# Mutating a minibinder against a MarR family regulator

The target was a MarR family transcriptional regulator from Lachnospiraceae, possibly a single domain of it. None of these binders was made or assayed; their structures and binding effects are all predictions.

Target sequence: MMSQRELTERLHLQRASVSEILGKLEMRQLVVREQSLSDRRSQDIRLTAEGIRAAEEIAGRQKTEYDELFEDIAEEEQKTLYELLGKLLEKWRRR

Starting design: SRSERQEAIYEQFLLARNLLAESGDKEEAARKISITLSTMIDEGAEDDEKIDGLIFFLDFIRKQ

A model of the two together, with the target as the first chain:
């Protein structure tokens, strides 16, 4: 379980942006938001049973996509690619 | 194009997921995943990709 404030901080996003995505998850019954007992201005976020099942399905699909894309790329090359993609995406952000 | 940039963001997210399996440092893995997820959300990934990424991240943190 993680608070919405903690999630927002980890993602370095605006609260409104995070709340919007969480609302979509809540409409799909994948998460619930509960008032935090320790911080009345923040909500705690919890996956539902449906959310956990969705996470398992998503993990399987994303594993298949990963295998198709990277099966011929060695692990050390994949680590390098991660870093190179990060540099490229940082340049796009600055435009 | 949209396709190239959004594909690169998603591909980096997929790489971050796999690096988790290779890393002995769970906090570093979580950090890499959160960075790529933040980029997906902030930089215009498809809504379905944002939703899938966030569900995965919440489940990953739950299991810690």
């Amino acid at each position: 379980m993680m608070s919405q404030r903690e999630l927002t901080e980890r993602l370095h996003l605006q609260r409104a942006s995070v709340s919007e995505i969480l609302g979509k998850l809540e409409m799909r019954q994948l998460v619930v938001r509960e008032q935090s007992l320790s911080d009345r201005r923040s909500q705690d976020i919890r996956l539902t049973a449906e959310g956990i099942r969705a996470a398992e399905e998503i993990a399987g699909r994303q594993k298949t996509e990963y295998d198709e894309l990277f099966e011929d790329i060695a692990e050390e090359e994949q680590k390098t690619l991660y870093e190179l993609l990060g540099k490229l995406l940082e340049k796009w952000r600055r435009r | 194009s949209r396709s190239e940039r959004q594909e690169a963001i998603y591909e980096q997210f997929l790489l971050a997921r796999n690096l988790l399996a290779e890393s002995g440092d769970k906090e570093e893995a979580a950090r890499k995943i959160s960075i790529t997820l933040s980029t997906m959300i902030d930089e215009g990934a498809e809504d379905d990709e944002k939703i899938d990424g966030l569900i995965f991240f919440l489940d990953f943190i739950r299991k810690q």

The 64-residue binder met the target with three helices. Helix 1 lay along the target's C-terminal portion, with binder L15 against target F70, Q78, L81 and Y82. Helix 2 touched target L11, L13 and Y82. Helix 3 set binder L54, I55 and L58 on a hydrophobic surface including target L7, L25 and L47. Each step mutated the parent sequence, meaning the best design up to then, and only improvements were carried forward.

1. The binder received E to Y at position 27 and I to S at position 41, both in helix 2. E27 had grazed target R10, while I41 had rested on target L13 and I21. The variant was far inferior by the score and could not be placed reliably. Losing a hydrophobic contact may have been responsible, although the tyrosine could also have contributed.

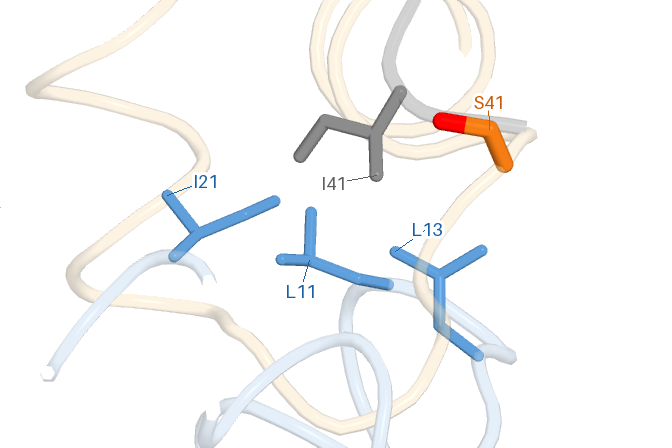
I to S at position 41 near target L11, L13 and I21, with the old side chain gray, the new one orange and target residues blue. These views use one predicted model apiece and draw its polar contacts as dashes; the text follows the consensus of the predictions, so the two can differ.

2. This step combined N to P at position 18 with K to M at position 32, replacing residues that touched target Y66 and Y82, respectively. Predicted affinity was essentially unchanged. The proline met target Q62 and K63, and the methionine met target G86. Binder Y10 lost its hydrogen bond to target E65, so gains and losses may have cancelled.

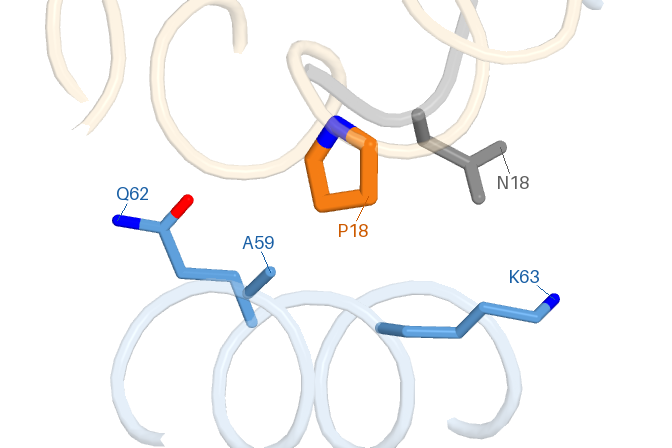
N to P at position 18, with target A59, Q62 and K63.

3. Two aromatic residues changed, Y to H at position 10 and F to Y at position 57. Y10 had hydrogen-bonded to target E65 from helix 1, and F57 had leaned on target L7 from helix 3. The calculation favored the pair, and both entered the parent sequence. The new rings kept those contacts, and binder K32 gained a backbone hydrogen bond to target Y82. Such similar contacts did not clearly explain the gain.

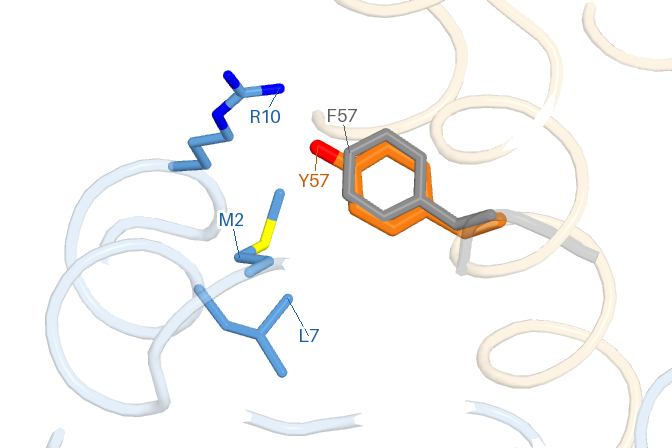
F to Y at position 57, with target M2, L7 and R10.

4. Helix 1 took E to W at position 11 and L to W at position 19. E11 had only brushed target F70 and L85, whereas L19 had lain against target E75, Q78 and K79. The score hardly moved. W11 settled on target L85 and W19 on target K79 and Y82, suggesting room for large rings but no net benefit from them.

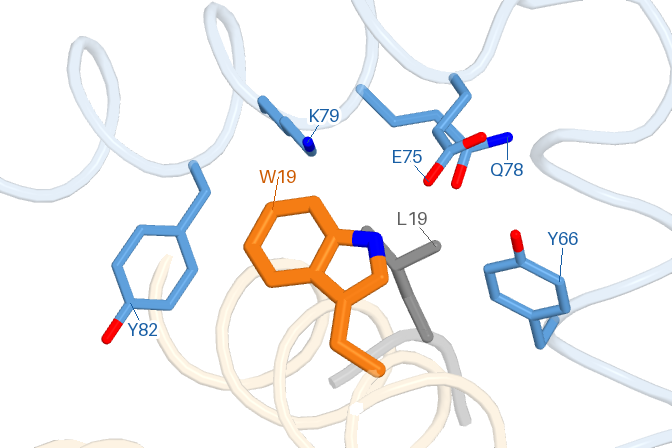
L to W at position 19, with target E75, Q78, K79 and Y82.

5. Near the end of helix 3 came L to V at position 58 and R to F at position 62. The old residues had contacted target L47 and I52, respectively. The calculation strongly disfavored the result and gave no dependable binding arrangement. Valine is shorter and less suited to helices than leucine, a possible cause that could not be separated from the loss of arginine.

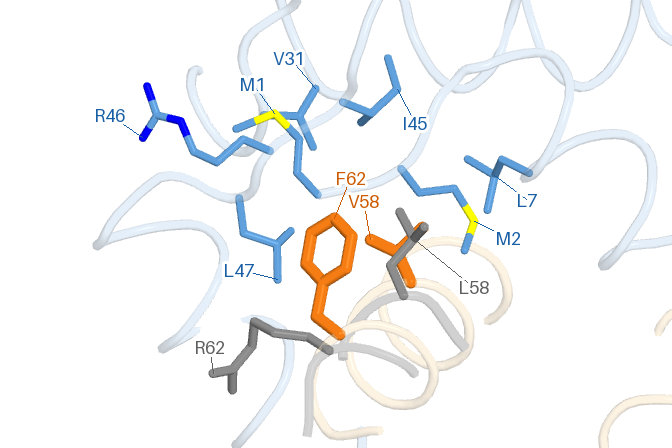
L to V at position 58 and R to F at position 62, with target M2, L7, I45 and L47.

6. The mutations were N to I at position 18 and D to F at position 52. N18 had touched target Y66, and D52 had sat against target I58 while forming a salt bridge with target R61. Predicted affinity was much lower, and the binder's placement became uncertain. Phenylalanine cannot pair with arginine's charge as aspartate does, which may account for part of the drop.

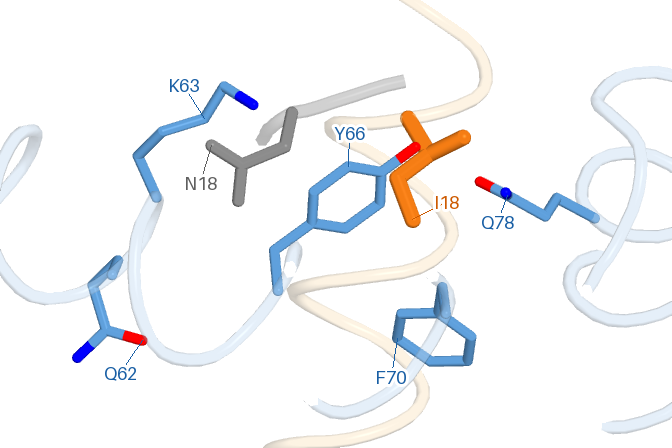
N to I at position 18, with target Q62, K63 and Y66.

7. R to V at position 5 accompanied S to I at position 38. R5 had lain on target W92, and S38 had hydrogen-bonded to the backbone of target L11. The modelled interface deteriorated sharply, leaving no trustworthy geometry. Isoleucine lacks serine's hydroxyl and may have been too bulky so near the target backbone, though shortening residue 5 could also have mattered.

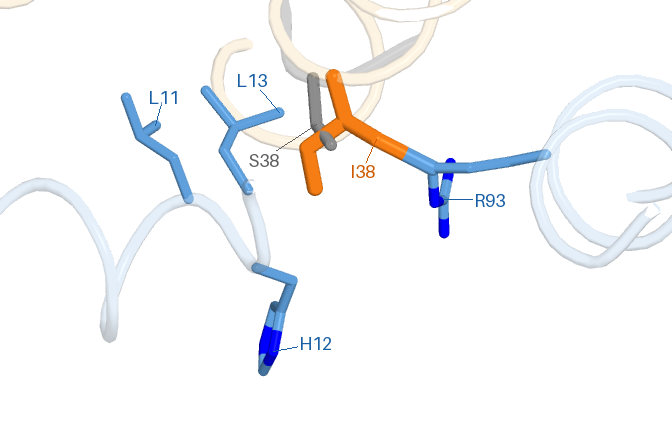
S to I at position 38, with target L11, H12, L13 and R93.

8. Next came L to K at position 19 and D to T at position 52. The leucine had contacted target E75, Q78 and K79, and the aspartate had paired with target R61. This variant was inferior by the score. K19 found no lasting partner, while T52 still touched target I58 but made no salt bridge. Binder Q12 also lost its hydrogen bond, so the cost was plausibly spread over helices 1 and 3.

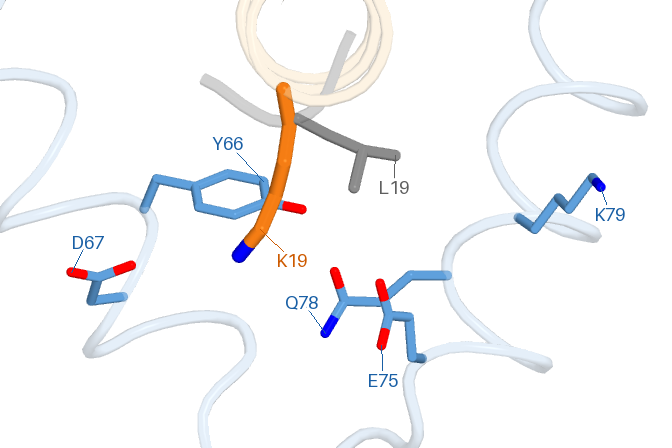
L to K at position 19, with target E75, Q78 and K79.

9. This step made Q to N at position 12 and I to L at position 33. Q12 had touched target Y82 and L85 and hydrogen-bonded to the Y82 backbone; I33 had no consistent target partner. The calculation was indifferent. N12 lost that bond but added contact with target L89, and binder N18 gained hydrogen bonds to target Y66 and Q78, perhaps compensating.

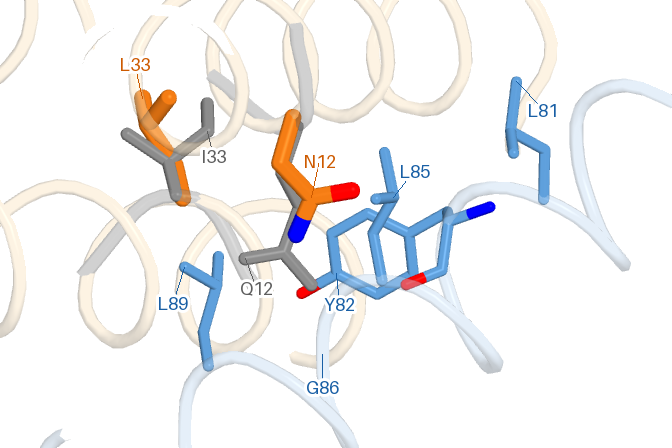
Q to N at position 12 and I to L at position 33, with target Y82, L85 and L89.

10. In helix 1, L to K at position 15 was paired with N to Q at position 18. L15 had nestled among target F70, Q78, L81 and Y82, with N18 beside target Y66. The pair was heavily disfavored by the calculation. Q18 retained its partner, but K15 left the pocket and touched only target Y66. The likely problem was placing a charge in a largely nonpolar site.

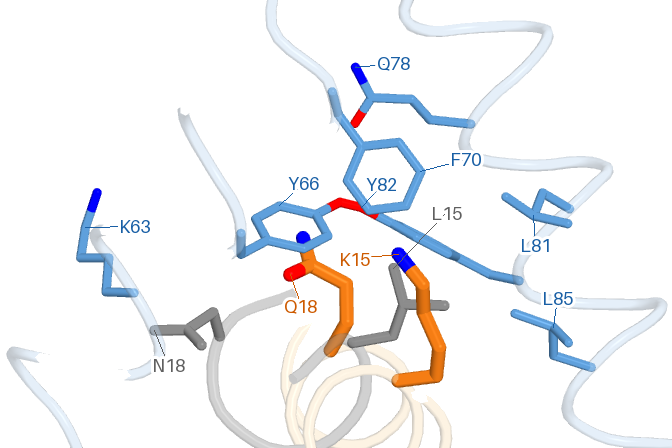
L to K at position 15 and N to Q at position 18, with target Y66, F70, L81 and Y82.

11. The binder took S to K at position 34 and K to Y at position 50. S34 had skimmed target R10 and L11, and K50 had rested on target I21. Predicted affinity was far lower, with no convincing model of the complex. Lysine might have crowded or repelled target R10, but the sparse original contacts left the cause unclear.

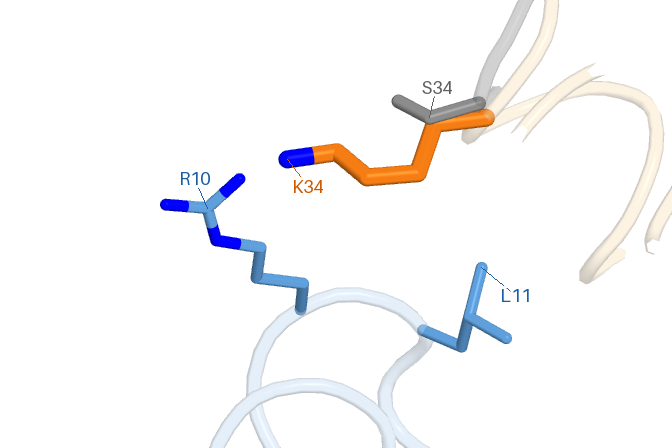
S to K at position 34, with target R10 and L11.

12. Two glutamates were introduced, N to E at position 18 and D to E at position 47. N18 had contacted target Y66, and D47 had formed a salt bridge with target K24. The variant was about level with the parent sequence by the score. Both contacts survived, while E18 also reached target K63 and E47 paired with target R28. Charge pairs exposed to water often add little, which may have applied here.

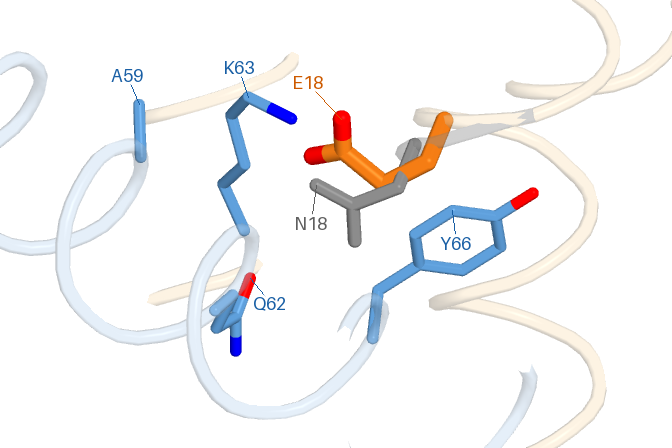
N to E at position 18, with target Q62, K63 and Y66.

13. I to L at position 41 came with I to S at position 55. I41 had touched target L13, and I55 had sat among target L25, L30, A55 and I58. The modelled interface deteriorated severely, and no reliable contacts could be assigned. A small polar serine probably left that hydrophobic pocket unfilled, although the leucine's effect was not isolated.

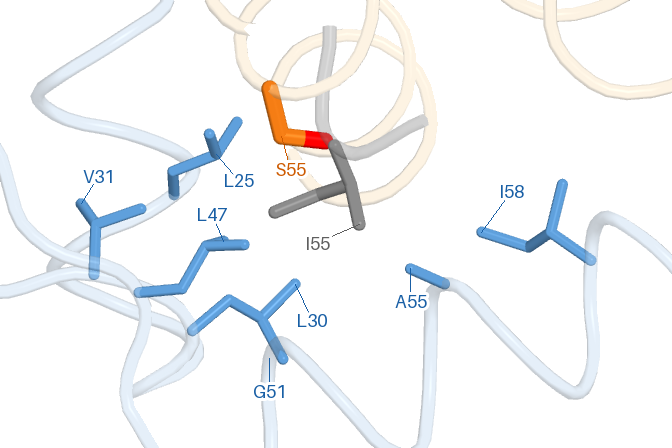
I to S at position 55, with target L25, L30, A55 and I58.

14. This step tried N to D at position 18, beside target Y66, and I to W at position 55, in the pocket around target L25 and L30. The outcome was greatly inferior by the score, with the binding mode unresolved. Tryptophan may have been too large, which would mean the pocket selected for size as well as hydrophobicity. The aspartate's share remained unknown.

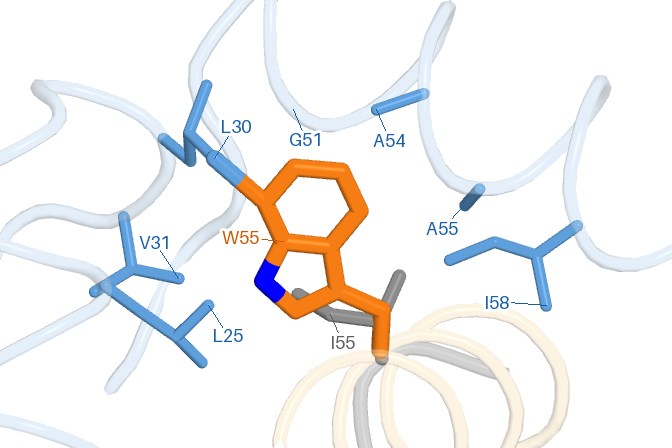
I to W at position 55, with target L25, L30, A55 and I58.

15. E to A at position 4 was combined with I to E at position 41. E4 had made glancing contact with target W92, and I41 had lain against target L13. Predicted affinity was lower. A4 remained peripheral, while E41 exchanged the L13 contact for a hydrogen bond to target S17. That bond probably did not repay the lost nonpolar packing.

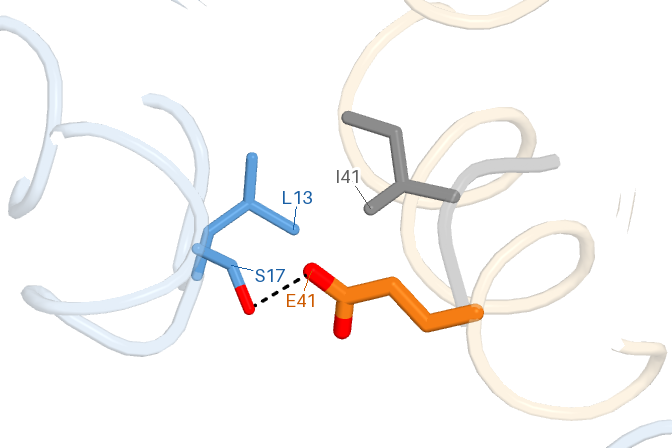
I to E at position 41, with target L13 and S17.

16. Helix 1 received A to L at position 8 and E to I at position 11. A8 had touched target L89, and E11 had scarcely reached target F70 and L85. The modelled interface improved, and both mutations joined the parent sequence. L8 spanned target L85, L88, L89 and W92, while I11 met target L85. Fuller coverage of this hydrophobic patch was the likely reason, though neither mutation was tried alone.

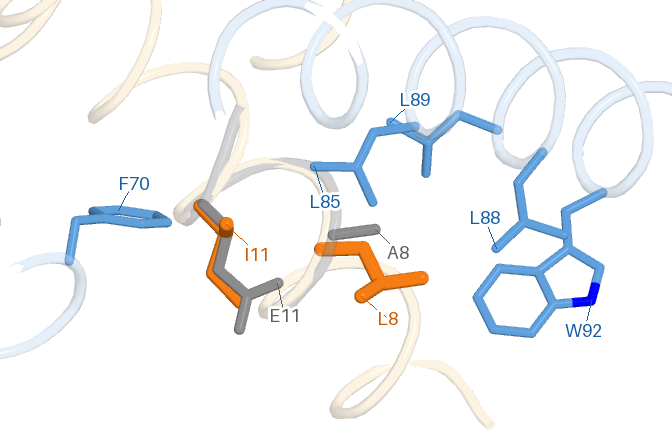
A to L at position 8 and E to I at position 11, with target L85, L88, L89 and W92.

17. The mutations were E to I at position 4 and L to I at position 19. In the updated parent sequence, E4 rested on target W92, and L19 on target E75, Q78 and K79. Predicted affinity stayed about the same, so neither was kept. I4 still met W92 and I19 retained Q78 and K79, suggesting that the replacements did much the same work.

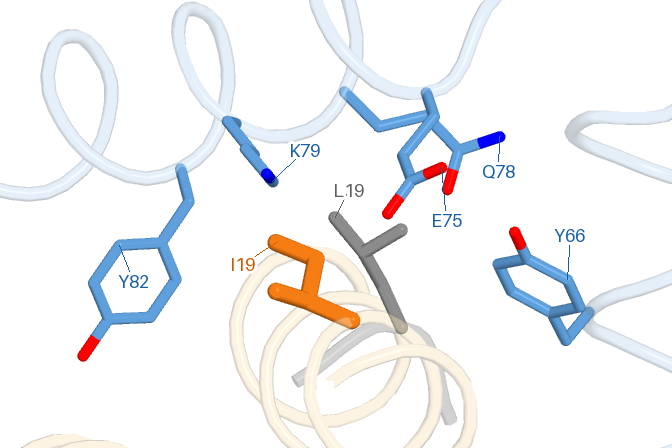
L to I at position 19, with target E75, Q78 and K79.

The best design came from step 16 and was superior to the start by the score. It carried A to L at position 8, Y to H at position 10, E to I at position 11 and F to Y at position 57.

Final design: SRSERQELIHIQFLLARNLLAESGDKEEAARKISITLSTMIDEGAEDDEKIDGLIFYLDFIRKQ

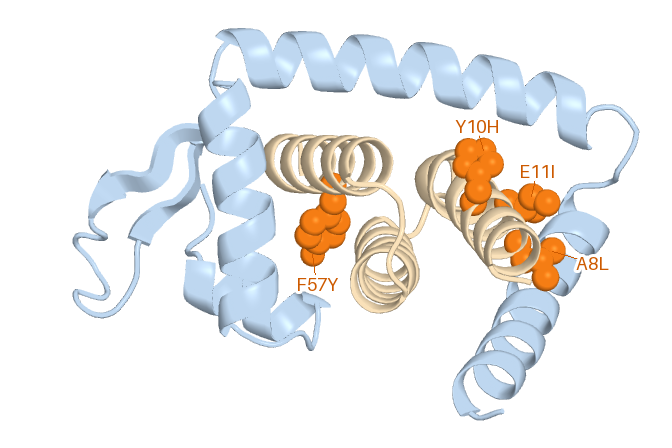
The final complex, with the target pale blue, the binder pale orange and side chains that differ from the start as orange spheres.

Because mutations came in pairs, preferences at single positions remained inferences. The predictions favored medium-sized aliphatic side chains on two target surfaces: binder L8, I11 and L15 along the face running from target F70 to W92, and binder L54, I55 and L58 against target L7, L25, L30 and L47. Between these, they favored a small hydrogen-bonding residue at binder position 38 and isoleucine at 41. They also favored an aspartate at binder position 52 opposite target R61, and binder H10 together with Y57.

Binder positions 4, 12, 18, 19 and 47 accepted some substitutions without predicted gain. The changes to avoid, on this evidence, were charges at the hydrophobic binder positions 15, 19 and 41, a small polar or very bulky residue at 55, extra bulk at 38, and loss of the salt bridge at 52.